The binder covers a patch of inorganic pyrophosphatase from Alphaproteobacteria made up of one face of the enzyme's C-terminal helix and the strands and loops beside it. The binder itself is a helical miniprotein of 78 residues.

Target sequence: MDVSKLAIGKQPPSDINVVIEIPQGSAVKYEVDKDSGAVIVDRFLFTPMAYPASYGFIPGTLADDGDPADALVLTPAPVVPGAVIRARPIGVLNMEDESGIDEKIICVPHDKVHPQFSTVEKIEDLPEITRKAIEHFFTRYKDLEPNKWVKVTGWGDKAAAEAAITASIQRAAK

Starting binder sequence: DERLYNYYRKRFLENMDFLREAIENGASKQQIRLAAYAAKYYYKQLRKAVGEDDLGEFDEYAKAYDELMEITDKVLAQ

At the start, binder helix 2 lies over target A160, E162, A163 and T166. Binder helix 1 forms salt bridges with target D64, E96, E103 and R171, and rests aromatic rings on target I101 and the stretch from A167 to K174. All structures and binding outcomes here are computer predictions, not measurements. Each mutant is compared with the parent sequence, meaning the best design up to that point.

## Y41W

Q: If we introduce Y41W in binder helix 2, should we expect the binder to improve?

A: No, expect a decline. Binder Y41 lies against target A160 and A163, whose small side chains leave room for a ring. With tryptophan, the binder cannot be placed reliably on the target, perhaps because the larger ring does not fit. Y41 stays.

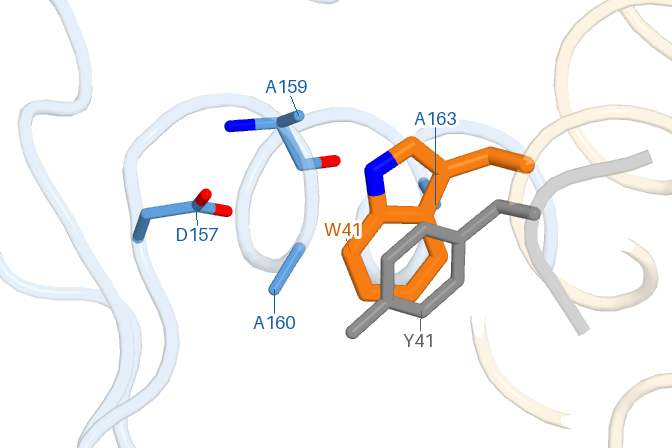
Y41W beside target D157, A159, A160 and A163, with the old side chain in gray, the new one in orange and target residues in blue. The close-ups each come from a single predicted structure, whose polar contacts are dashed; the description keeps to bonds found in a majority of the models.

## A35L

Q: Is A35L, in binder helix 2, favourable or unfavourable for binding?

A: Favourable, by prediction. Alanine only grazes target T166 and Q170, whereas leucine reaches far enough to pack against Q170. Filling that gap plausibly outweighs the accompanying loss of contact between binder Y37 and target A163. A35L joins the parent sequence.

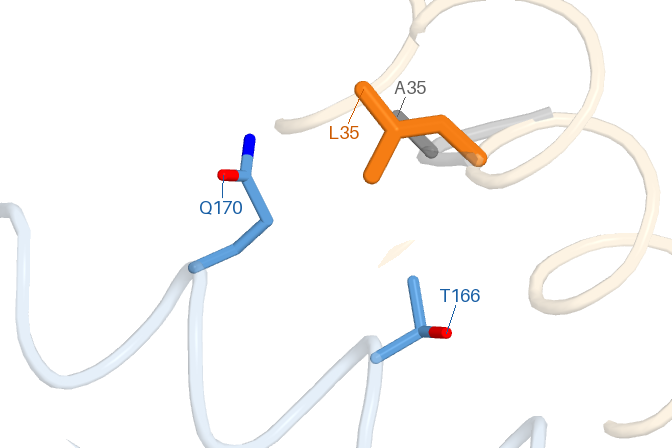
A35L with target T166 and Q170.

## L35Q

Q: Assuming the L35Q mutant were built, would it beat the parent sequence at binding the target?

A: Probably not; it is predicted to fall short. Leucine rests against target Q170, while the glutamine mutant has no dependable bound structure. Glutamine is long enough to span the gap, so leucine's nonpolar character probably matters as well as its reach. L35 stays.

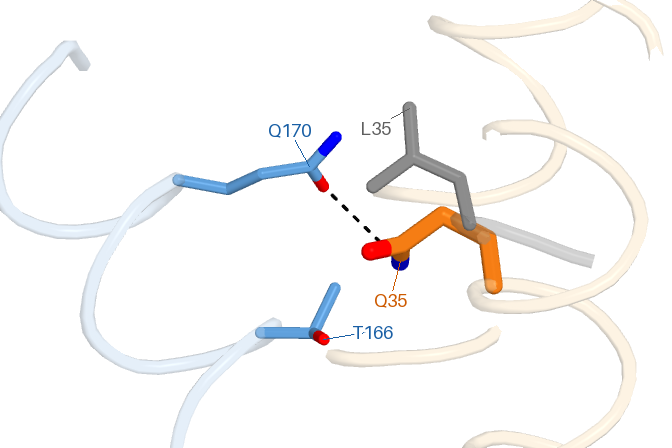
L35Q with target T166 and Q170.

## L34V

Q: Does the L34V mutant hold on to the target more tightly?

A: Seemingly not; its predicted grip stays similar. On binder helix 2, L34 meets P13 in a target loop, and the shorter valine meets target T166 instead. One packing contact appears to stand in for the other. The parent sequence keeps L34.

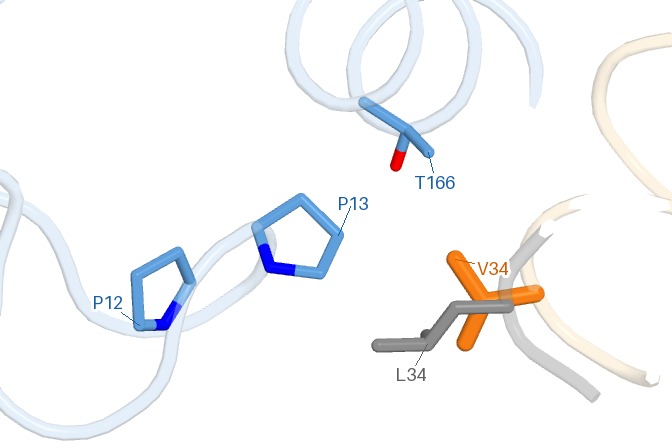
L34V with target P12, P13 and T166.

## D1S

Q: Does D1S, at the binder's N-terminus, cost us anything in binding?

A: No, it is predicted to gain binding. Neither aspartate nor serine makes a lasting contact with the target, so the contacts do not explain the gain. D1S is carried forward.

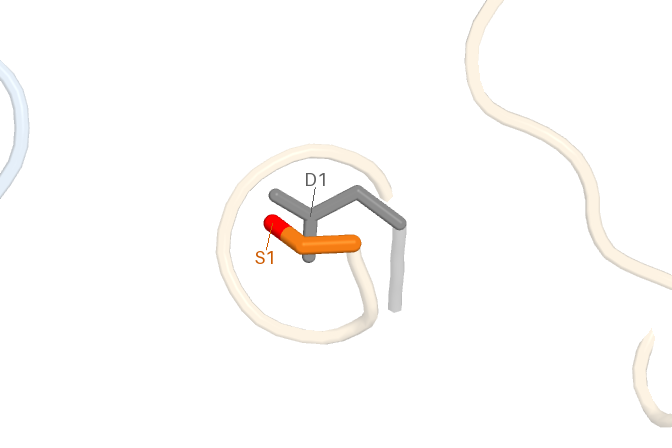
D1S, with no target residue close enough to be drawn.

## A38F

Q: If we introduce A38F in binder helix 2, should we expect an improvement?

A: No, expect a steep decline. Binder A38 sits directly against target A163, and with phenylalanine no reliable complex emerges. Facing alanines let two helices approach closely, so a bulky ring probably forces them apart. A38 stays.

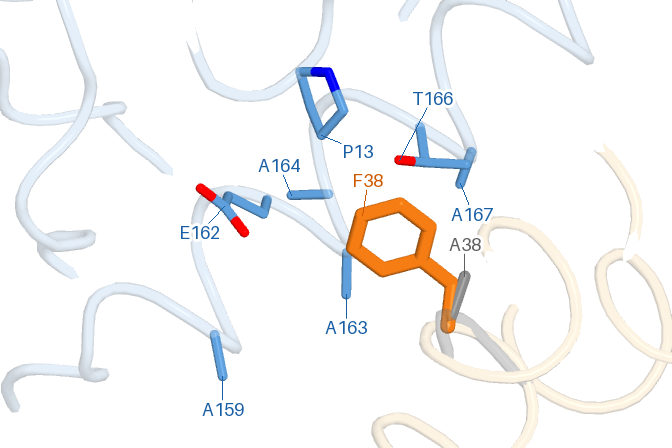
A38F laid onto the parent sequence's pose, with target residues including P13, E162, A163, T166 and A167.

## L34Q

Q: Is L34Q favourable or unfavourable for binding?

A: It is predicted to be unfavourable. Leucine packs against target P13, but glutamine only skims P12, P13 and T166. A salt bridge appears between binder K10 and target D64 without making up the difference. Since valine is tolerated, this proline-lined spot seems to prefer a nonpolar side chain. L34 stays.

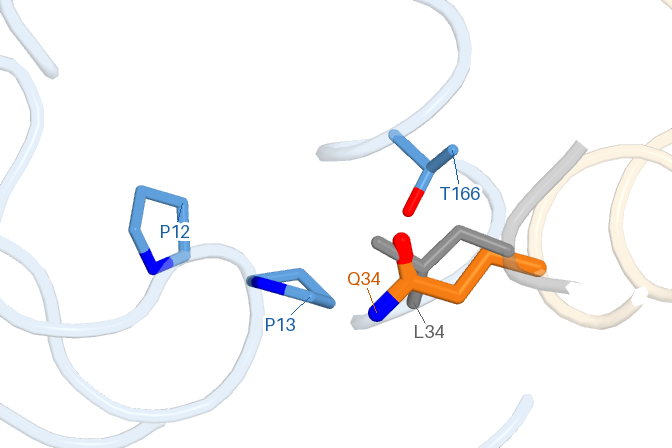
L34Q with target P12, P13 and T166.

## R11E and L34Y

Q: Would a mutant built with both R11E and L34Y beat the parent sequence?

A: Probably not; its computed binding falls short. On binder helix 1, R11 pairs with target D64 while lying near the like charge of target R171. Glutamate reverses the arrangement, pairing with R171 and lying near D64, so a likely repulsion remains. Tyrosine at binder position 34 keeps leucine's contact with target P13.

Elsewhere, binder K10 gains packing and a salt bridge with target D64, and binder Y37 regains target A163. Added contacts evidently do not guarantee a better prediction. The decline cannot be assigned to either substitution, and neither is kept.

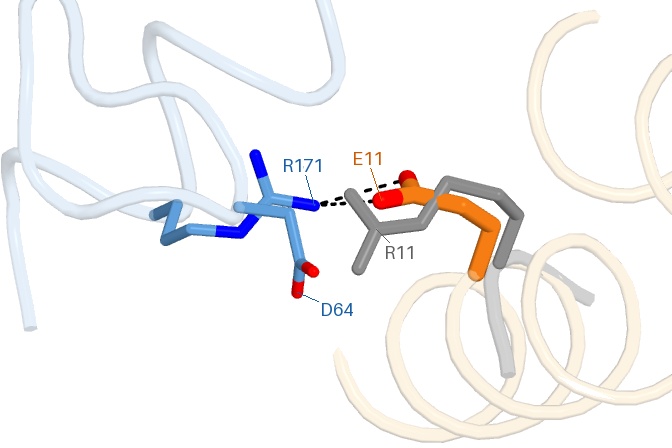
R11E with target D64 and R171.

## Y8D

Q: Does the Y8D mutant, altered in binder helix 1, hold the target more tightly?

A: Seemingly not; its modelled grip loosens sharply. Tyrosine only brushes target N94, and aspartate makes no consistent contact, a difference too small to explain the drop. The ring may support the binder's own fold, or aspartate, a poor helix former, may unsettle helix 1. Y8 stays.

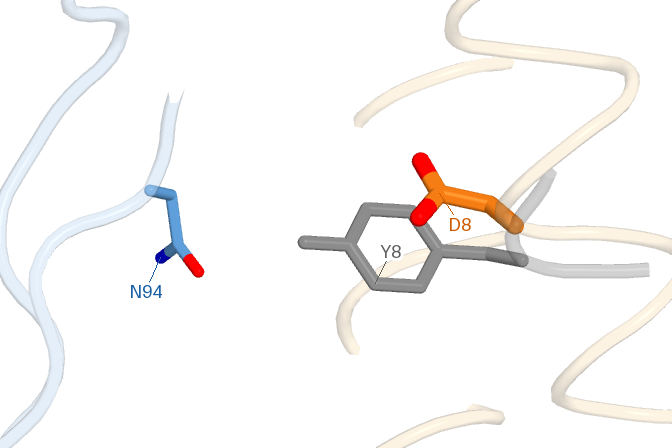
Y8D with target N94.

## N15I and Y37N

Q: Does combining N15I with Y37N cost us anything in binding?

A: No, it brings a large predicted gain. On binder helix 1, N15 hardly reaches target A167, whereas isoleucine packs against it, a natural pairing of nonpolar groups. Binder position 37 has no stable target contact before or after. Binder Y42 also gains contact with target A163, while binder R3 loses its hydrogen bond to the backbone of target D97.

It is tempting to credit isoleucine, but this mutant does not separate the two substitutions. Both enter the parent sequence.

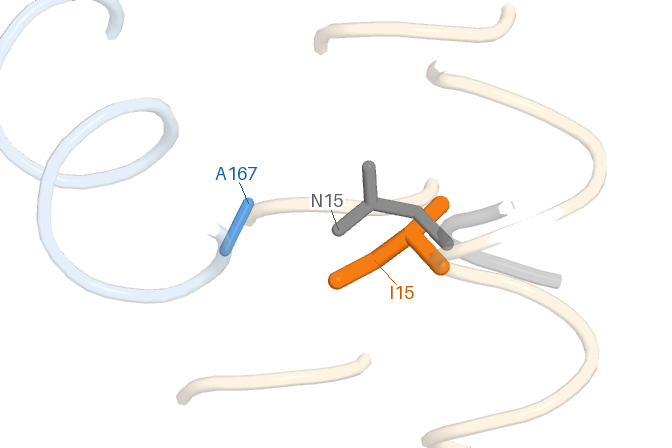
N15I with target A167.

## E21D and L35H

Q: If we introduce E21D and L35H together, should we expect the binder to improve?

A: No, expect a large decline. E21, on binder helix 1, forms a salt bridge with target K174, which the shorter aspartate scarcely reaches. Binder L35 touches target T166 and Q170 only lightly in this parent sequence, and histidine packs against Q170. The lost bridge, the greater polarity at position 35, or both could be responsible. Neither substitution is kept.

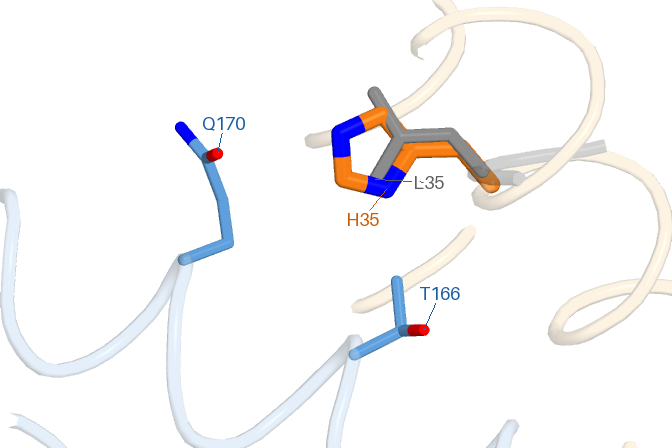
L35H with target T166 and Q170.

## L4V

Q: Is L4V, in binder helix 1, favourable or unfavourable for binding?

A: Neither; the prediction looks neutral. Leucine and valine both make only glancing contact with target I101, so trading one nonpolar side chain for the other presumably changes little. L4 stays.

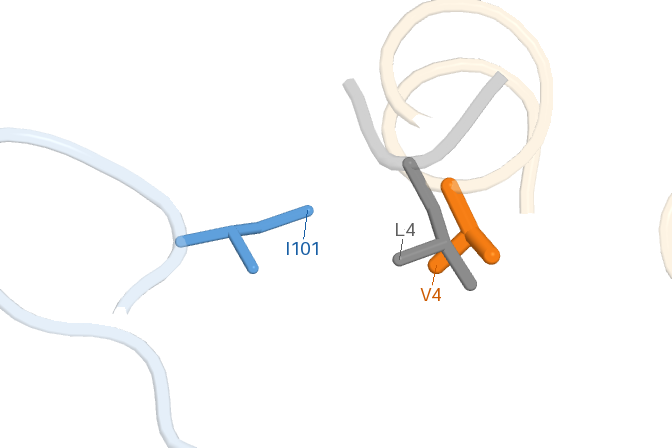
L4V with target I101.

## I15A and K74E

Q: Assuming a mutant with I15A and K74E were built, would it beat the parent sequence?

A: Most likely, yes; it is predicted to bind better. Alanine gives up isoleucine's packing against target A167, and position 74, on binder helix 3, has no lasting target contact with either side chain. Binder R3 recovers its hydrogen bond to the backbone of target D97, binder E14 no longer lies near the like charge of target D64, and binder Y42 loses target A163.

These shifts or the binder's more negative charge may help, but the two substitutions cannot be told apart. Packing from position 15 does appear dispensable in this background. Both are carried forward.

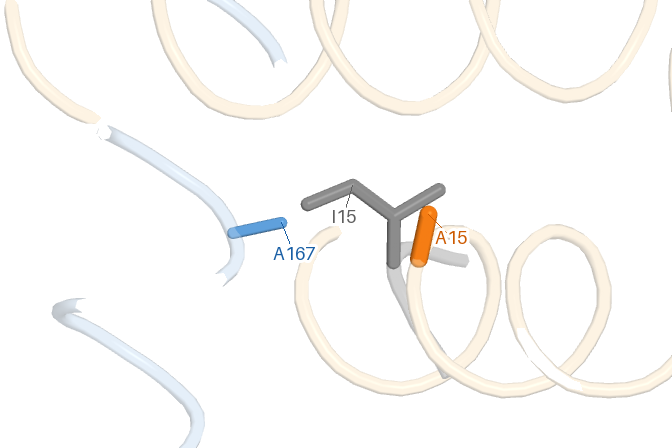
I15A with target A167.

## L34D

Q: Does the L34D mutant hold on to the target more tightly?

A: Seemingly not; its grip is predicted to loosen. Leucine's packing against target P13 gives way to faint contact with P13 and T166. As with glutamine, a polar group seems a poor partner for the proline ring. L34 stays.

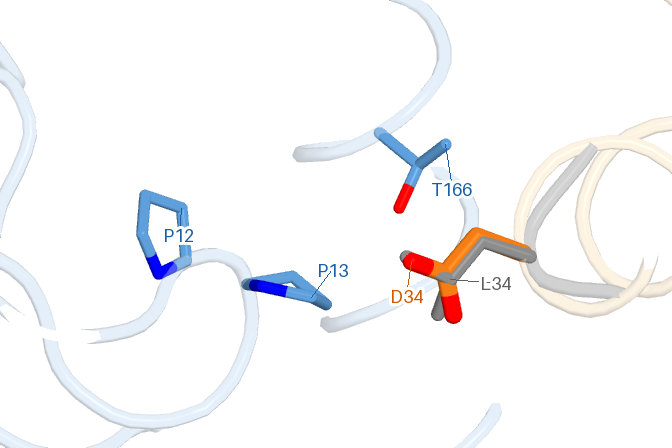
L34D with target P12, P13 and T166.

## Q31Y and Y41R

Q: Do Q31Y and Y41R, both in binder helix 2, cost us anything in binding?

A: Yes, much of the predicted binding is lost. In the parent sequence, Q31 hydrogen-bonds to target Q170 and Y41 covers target A160 and A163. The mutant has no trustworthy placement, so its contacts are unknown. Arginine may suit the alanine patch poorly, and tyrosine may fail to reproduce glutamine's hydrogen bond, but neither effect is isolated. Neither substitution is kept.

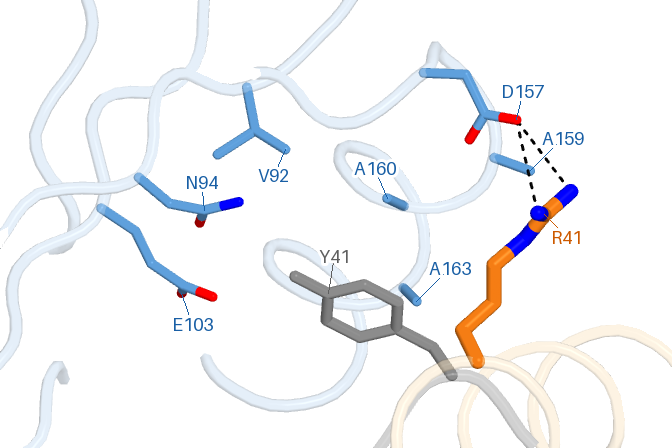
Y41R with target residues including E103, D157, A160 and A163.

## What the target wants

The best design overall is the I15A and K74E mutant, which is predicted to bind far better than the starting sequence. It differs from that sequence by D1S, N15A, A35L, Y37N and K74E.

Final binder sequence: SERLYNYYRKRFLEAMDFLREAIENGASKQQIRLLANAAKYYYKQLRKAVGEDDLGEFDEYAKAYDELMEITDEVLAQ

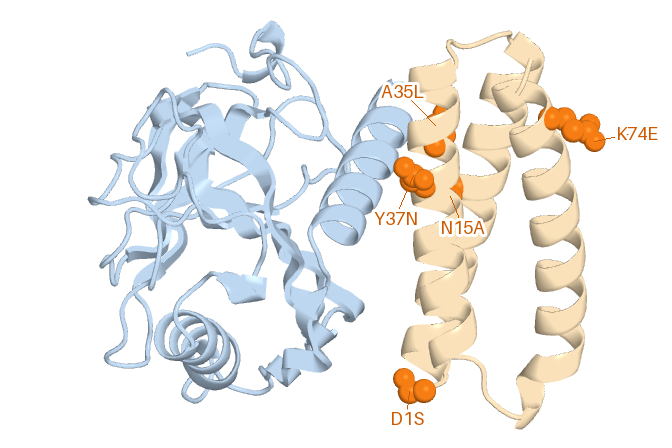
The whole final complex, with the target in pale blue, the binder in pale orange and the side chains that differ from the start as orange spheres.

On binder helix 2, the predictions favour a close, mostly nonpolar fit. They point to a small alanine at 38 against target A163, tyrosine at 41 over target A160 and A163, leucine at 35 against target Q170, and leucine or valine at 34 near target P13 and T166. Binder Q31 adds a hydrogen bond to target Q170.

On binder helix 1, the favoured design pairs long charged side chains with the target: R3 with target E96, R11 with target D64, E14 with target R171, and E21 with target K174. Binder L4 and Y7 cover target I101, and binder F18 lies across target Q170, R171 and K174. Most of these helix 1 roles rest on the modelled structure rather than on single substitutions. The predictions also favour serine over aspartate at binder position 1 and tyrosine over aspartate at 8, although neither has much contact with the target.

The predictions argue against a bulky ring at binder position 38, tryptophan at 41, glutamine or aspartate at 34, and glutamine at 35. They also disfavour R11E with L34Y, E21D with L35H, and Q31Y with Y41R, though only as pairs.